The target was the DUF523 domain-containing protein from Candidatus Bathyarchaeota archaeon.

Target sequence: MSDTFHHAANESAGSPRDRVVILAHCIMNQSTRARWEGGGATRTEGAVEEIITPLLEHGVGIIQMECPEQTLYGNPRPPRSRDDYDTPEFKEKCREIAVRAMQTIENSTPEVIAALGFEGSPSCGVERTTRTIKGSRAESPGEGHLIEALRQEMREKGLDTPIIGVGLREGEMSIALGKLETLLKG

Starting minibinder sequence: NEEEDEEAIKLMLDTVEYYIGKFEELLEELKKSDNPELILKIMGDQADYMIDDLEFLIEIYKKDQ

Computed backbone of the complex, before any changes:
């Protein structure tokens, strides 16, 4: 919290900074989230405005990643766990998406200030994902497959870009916003 | 089976370790925060989720015992 208030502005030839974030697909479009039979996700449409609004207000560009779950399994689709998606085909799709996100950056000079994942997701969880244990889906500590692939691609390119988890559990949004605001001020 | 039981126990341990880490982070934020009421509220939310997560894992562990 307090560190968010003391970052010095970056200097570049006396012009505004050219900054982007890499964004899990569903943060911009909740309609792509998996749905229960007979029920729905806690947020089912629109963008996660709490995250998008500050990005737009600060003039930050958005690189929205493809959703590997929707690409391979469609929408609507039943919820699945990280374990259900632990297949060569799904992991290769995640790698391809991460490579494409990195290629977009390599062909420009904008600063990539963060990547944003979506907590609880088997693909996009940053600190929290979903596992299958004894036939039940359980949220658990861990990364989703796409975040894992993105982190690997960043390592291979020598980037230490922060990866922030956006979560809809009470209090998680405040934590993510605090981290993002620190980066936006720096 | 025994392999599934071992996985469930490991997940319980990982879950406890995760929340210990979150509380350590939040404690550091609390020590330097100008808004301690907000940090304490977030800590309370995390404690509620820890209870929910562990109770659910205990139920899963007990399944077919």
């Amino acid at each position: 919290m307090s560190d968010t208030f003391h970052h010095a502005a970056n200097e570049s030839a006396g012009s505004p900074r050219d900054r982007v974030v890499i964004l899990a697909h569903c943060i911009m479009n909740q309609s792509t989230r998996a749905r229960w039979e007979g029920g729905g996700a806690t947020r089912t449409e629109g963008a996660v405005e709490e995250i998008i609004t500050p990005l737009l207000e600060h003039g930050v560009g958005i690189i929205q990643m493809e959703c590997p779950e929707q690409t391979l399994y469609g929408n609507p689709r039943p919820p699945r766990s990280r374990d259900d998606y632990d297949t060569p085909e799904f992991k290769e799709k995640c790698r391809e998406i991460a490579v494409r996100a990195m290629q977009t950056i390599e062909n420009s000079t904008p600063e990539v200030i963060a990547a944003l994942g979506f907590e609880g997701s088997p693909s996009c969880g940053v600190e929290r994902t979903t596992r299958t244990i004894k036939g039940s889906r359980a949220e658990s500590p861990g990364e989703g497959h796409l975040i894992e692939a993105l982190r690997q691609e960043m390592r291979e390119k020598g980037l230490d870009t922060p990866i922030i988890g956006v979560g809809l559990r009470e209090g998680e949004m405040s934590i993510a916003l605090g981290k993002l605001e620190t980066l936006l001020k720096g | 089976n025994e392999e599934e039981d071992e996985e469930a126990i490991k997940l319980m341990l990982d879950t406890v370790e995760y929340y210990i880490g979150k509380f350590e982070e939040l404690l550091e934020e609390l020590k330097k925060s100008d808004n301690p009421e907000l940090i304490l509220k977030i800590m309370g939310d995390q404690a509620d989720y820890m209870i929910d997560d562990l109770e659910f894992l205990i139920e899963i562990y007990k399944k077919d015992q």

All structures and effects on binding were computed rather than measured.

## D45N

Binder residue D45, in helix 2, lay against the target's E170, putting two negative charges close together. Changing it to asparagine was predicted to be neutral, and the starting design remained the parent sequence. N45 kept the contact without the charge, which suggests that the repulsion had cost little.

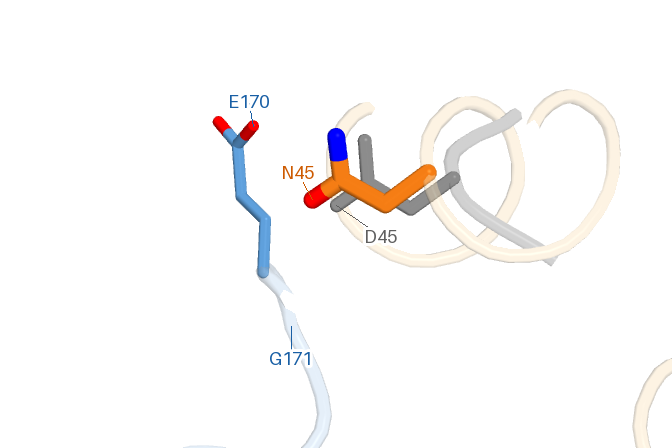
D45N beside target E170 and G171, with the old side chain in gray, the new one in orange and target residues in blue. These views use one predicted model apiece and draw its polar contacts as dashes; the text goes by what most predictions agree on, which may be fewer bonds.

## L38F

L38, also in binder helix 2, had no consistent contact with the target. Phenylalanine left predicted affinity about the same and was not kept. F38 reached target S174, while the salt bridge from binder K41 to target E170 disappeared, so the two changes may have offset each other.

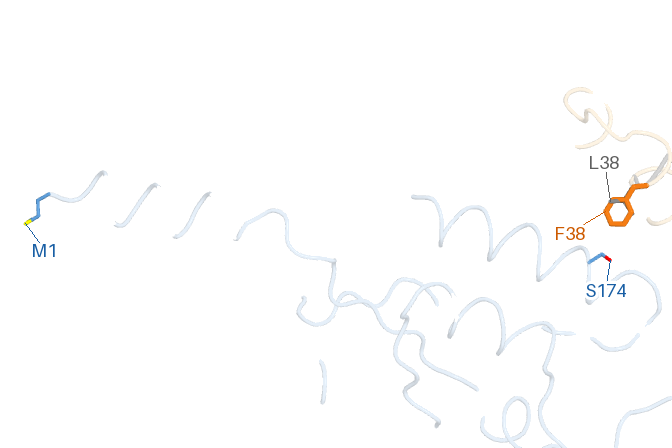
L38F with target M1 and S174.

## Y49W and I60E

Binder Y49 rested on target R169 and E170 and hydrogen-bonded to the E170 backbone, while binder I60 sat against target I133, K134 and S136. The double mutant was predicted to be strongly deleterious and was discarded. It could not be placed reliably on the target, leaving no new contacts to interpret. A bulkier ring at 49 or a charge beside the nonpolar target I133 could each have been responsible.

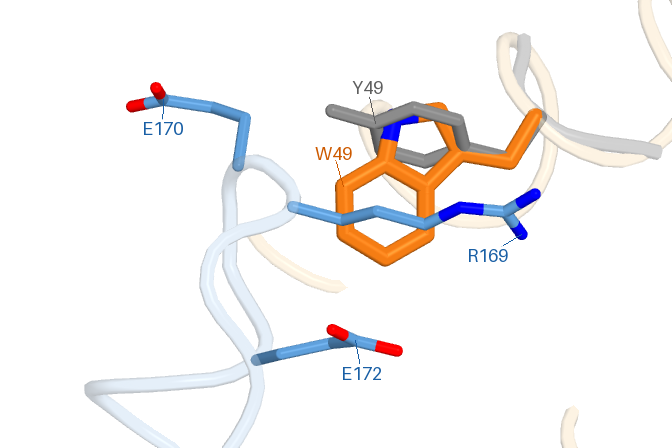
Y49W, overlaid on the parent's pose, with target R169, E170 and E172.

## E7M

E7, in binder helix 1, leaned on target I133. The calculation showed no real preference between glutamate and methionine, so the parent sequence stood. M7 touched the same isoleucine, and a flexible nonpolar chain apparently offered no advantage there.

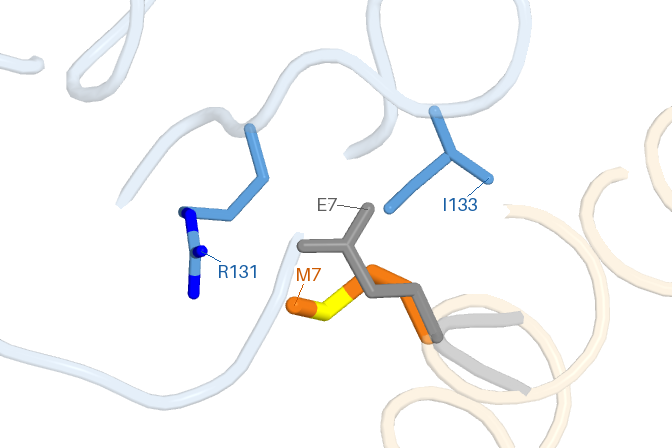
E7M with target R131 and I133.

## E7L

The same binder glutamate, next to target I133, was changed to leucine. This was predicted to be beneficial, and E7L entered the parent sequence. L7 only grazed target R131, T132 and I133, but binder L11 exchanged its contact with target S140 for one with R131, and binder Y18 gained a hydrogen bond to target E127. Since methionine had not helped, hydrophobicity alone seemed insufficient. Leucine's branched shape may have let helix 1 settle more favorably.

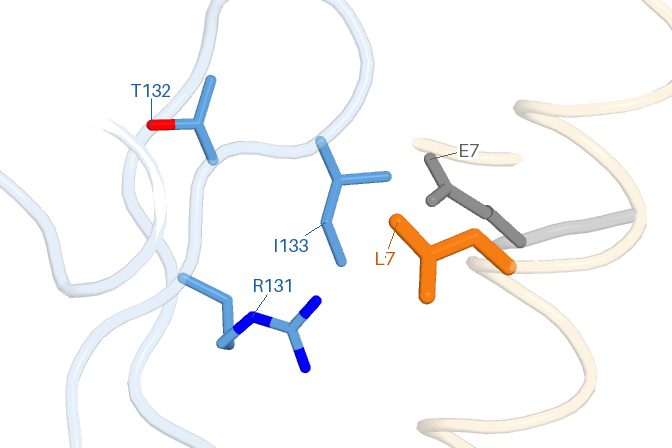
E7L with target R131, T132 and I133.

## L7Q and Y18W

Binder L7 lightly touched target R131, T132 and I133. Binder Y18 lay against target E127 and P141 and hydrogen-bonded to E127. Replacing them with glutamine and tryptophan gave a large predicted loss, and neither mutation was kept.

Q7 contacted target I133, and W18 retained the tyrosine's packing without its hydrogen bond. Binder L11 shifted from target R131 back to S140, and binder Q46 gained a hydrogen bond to the target's E170 backbone. The arrangement that came with L7 seemed to have been undone, although the loss could not be assigned to either mutation.

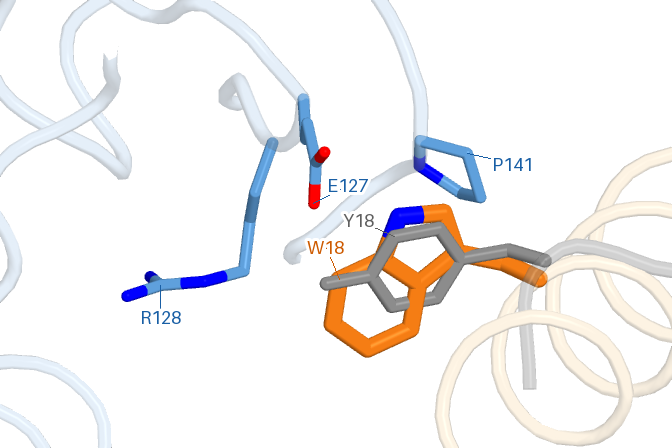
Y18W with target E127, R128 and P141.

## T15V and I60A

Binder T15 made marginal contact with target P141, whereas binder I60 covered target I133, K134 and S136. The mutant was strongly disfavored by the calculation and was dropped. V15 sat more firmly on P141 and binder F56 reached target R137, but A60 retained only I133. Lost packing at position 60 was a plausible cause, though valine's poor helix propensity at position 15 could also have contributed.

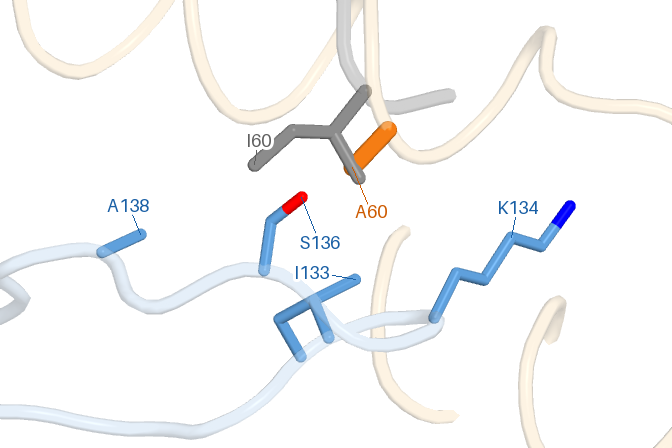
I60A with target I133, K134, S136 and A138.

## E4D and K63I

Near the binder's two ends, E4 lay against target K134 and K63 brushed target S136. Together, the mutations were predicted to be neutral and were not carried forward. D4 still touched K134, and I63 both packed against it and formed a backbone hydrogen bond with it. The salt bridge between binder K41 and target E170 was lost, perhaps canceling any benefit.

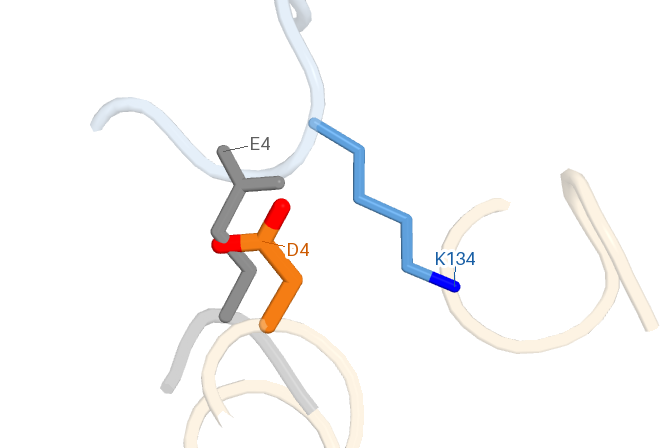
E4D with target K134.

## Y49H

Binder Y49, which contacted target R169 and E170 and hydrogen-bonded to the E170 backbone, was changed to histidine. Predicted affinity increased, and this mutant became the parent sequence. H49 preserved all of those interactions. Elsewhere, binder L11, I42 and D45 gained contacts with target S140, S174 and G171, respectively. The smaller ring may have allowed helix 2 to sit closer to the target loop while still supplying a hydrogen bond.

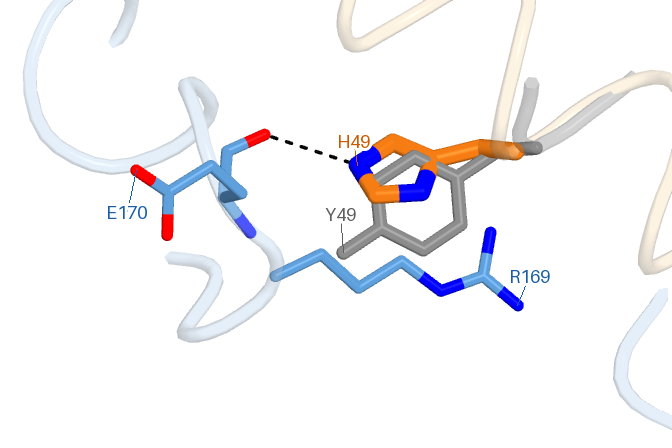
Y49H with target R169 and E170.

## L7Q

Binder L7, now resting on target I133, was changed to glutamine on its own. The mutation was predicted to impair binding, so leucine stayed. Q7 barely reached I133, and binder L11 again lost target R131. A polar side chain probably suited this spot less well than leucine, and it may have accounted for part of the earlier loss with Y18W.

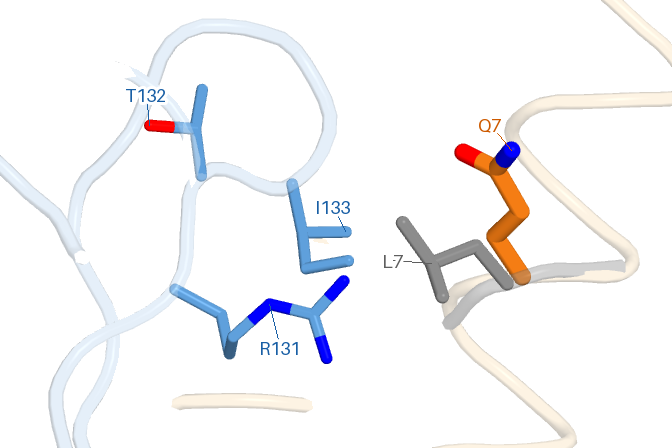
L7Q with target R131, T132 and I133.

## Y19W

Y19, in binder helix 1, formed a hydrogen bond with target R169. With tryptophan in its place, predicted affinity decreased sharply, and the mutant was set aside. W19 only skimmed R169. Binder Q46 gained contacts with target E170 and I175, but binder L11 and D45 lost target R131 and G171, and binder Y61 lost its backbone hydrogen bond to target K134. The larger ring, lacking tyrosine's hydroxyl, appeared to disturb the interface well beyond its own site.

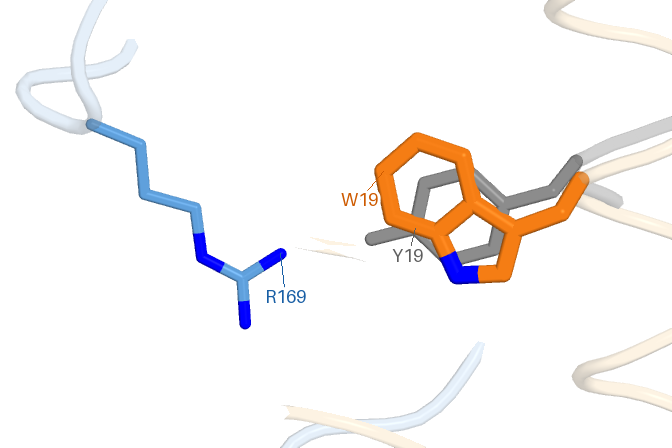
Y19W with target R169.

## L11D

Binder L11 was nestled among target R131, I133 and S140. Aspartate was predicted to be deleterious and was not adopted. D11 made only glancing contact with R131 and I133, forming no salt bridge with the arginine. Around target K134, binder E4 took over the salt bridge from D5, and binder Y61 traded its backbone hydrogen bond for packing. The hydrogen bond from binder Y18 to target E127 also disappeared. A short, charged side chain probably could not replace leucine's nonpolar surface.

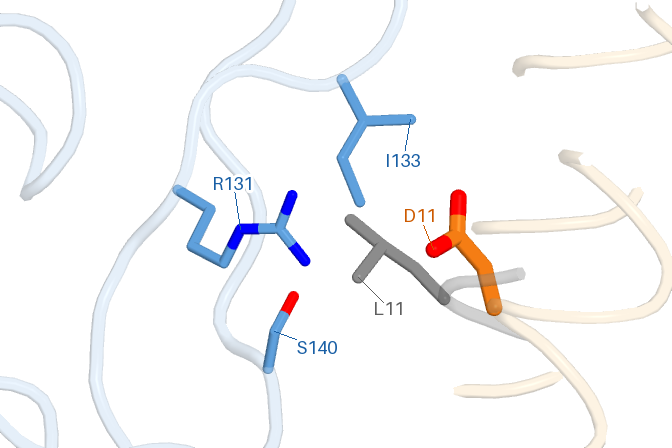
L11D with target R131, I133 and S140.

## Y18F

Binder Y18 lay on target E127 and P141 and hydrogen-bonded to E127. Removing its hydroxyl was predicted to be neutral, and the parent sequence kept tyrosine. F18 held both packing contacts without the hydrogen bond, suggesting that the bond contributed little.

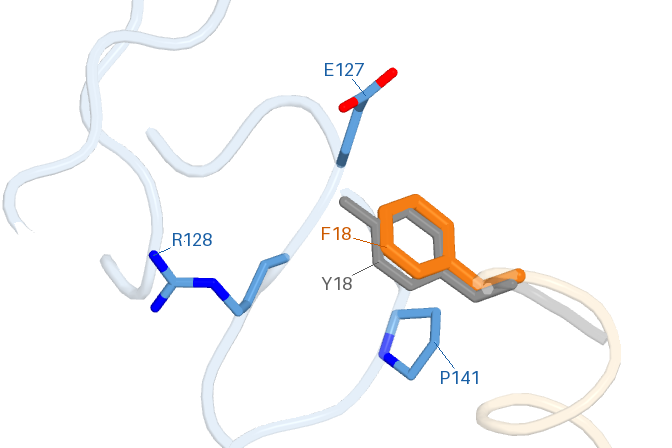
Y18F with target E127, R128 and P141.

## Y18V and K22E

This mutant changed both binder Y18, on target E127 and P141, and binder K22, which formed a salt bridge with E127 and lay near target K179. The pair was disfavored by the calculation and was not retained.

V18 kept only P141, while E22 touched target I175 and put a negative charge beside E127. Binder E4, T15 and Q46 gained contacts, and binder H49 lost its packing against target E170. Replacing attraction to E127 with repulsion may have hurt, as may removing the ring, but the two effects were not separated.

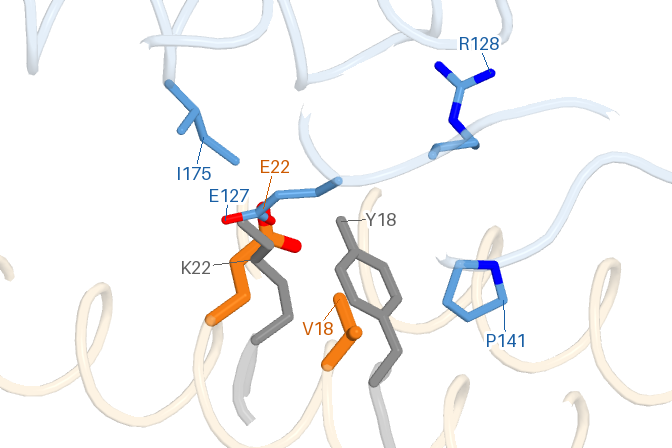
Y18V and K22E with target E127, R128, P141 and I175.

## L11M and I42L

Binder L11 contacted target R131, I133 and S140, and binder I42 contacted target S174 and I175. Mutating both gave a predicted gain, and both mutations joined the parent sequence. M11 held R131 and I133 but not S140, while L42 added target G171 to the isoleucine's contacts. Reshaping these side chains while keeping them nonpolar may have improved the fit, though neither was tested alone.

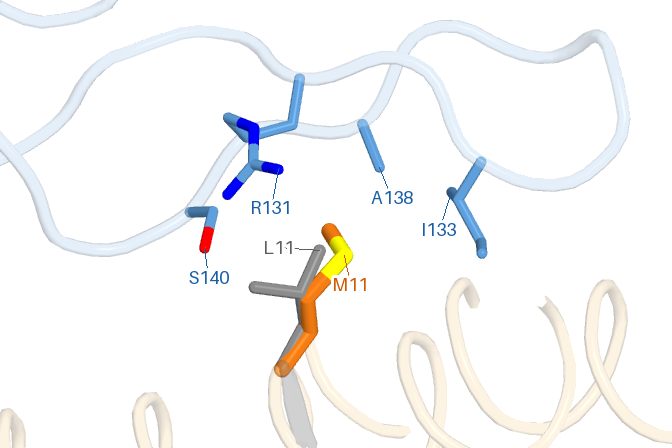
L11M with target R131, I133, A138 and S140.

## E4K

In this parent sequence, binder E4 lay against target K134 and hydrogen-bonded to its backbone. Reversing the charge was predicted to impair binding, so glutamate remained. K4 still touched K134, but the hydrogen bond was gone, as was a salt bridge from binder D64 to the same lysine. Given that aspartate had been tolerated alongside K63I, the likely problem was a positive charge next to K134.

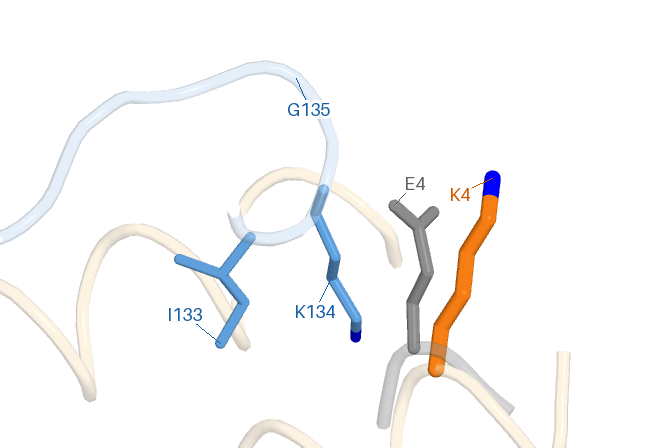
E4K with target I133, K134 and G135.

## Final design and predicted preferences

The best design carried E7L, L11M, I42L and Y49H. It was predicted to bind far better than the starting design, and its interface was modelled with confidence.

Final sequence: NEEEDELAIKMMLDTVEYYIGKFEELLEELKKSDNPELILKLMGDQADHMIDDLEFLIEIYKKDQ

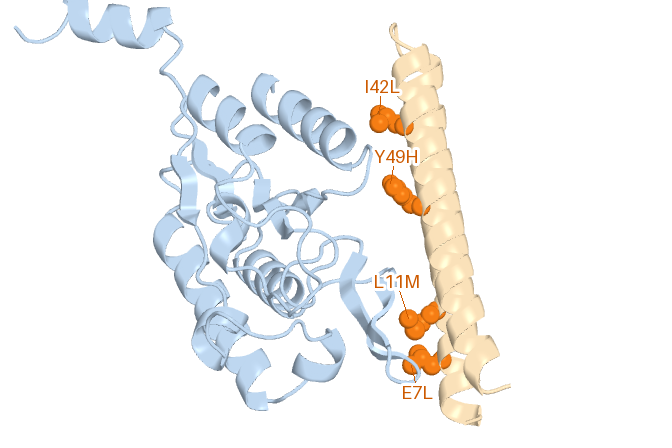
The final complex, with the target in pale blue, the binder in pale orange and side chains that differ from the start as orange spheres.

On binder helix 1, the predictions favored nonpolar residues facing the target strand around R131 and I133: leucine at 7, and leucine or methionine at 11, the latter tested only with L42. Tyrosine and phenylalanine served about equally at 18, over target E127 and P141, while tyrosine was preferred to tryptophan at 19, beside target R169.

On helix 2, they favored histidine at 49 against target R169 and E170. The best design also had leucine at 42 against target G171, S174 and I175, and isoleucine at 60 against target I133, K134 and S136. Complementary charges surrounded these contacts: binder E4, D5 and D64 met target K134, and binder K22, K41 and D53 paired with target E127, E170 and R169, respectively, although most of these pairings were not tested directly.

The calculation disfavored glutamine at 7, aspartate at 11, tryptophan at 19 and lysine at 4. It also disfavored mutants with a small or acidic residue at 60, tryptophan at 18 or 49, or valine at 18 with glutamate at 22, but those warnings rested on double mutants alone.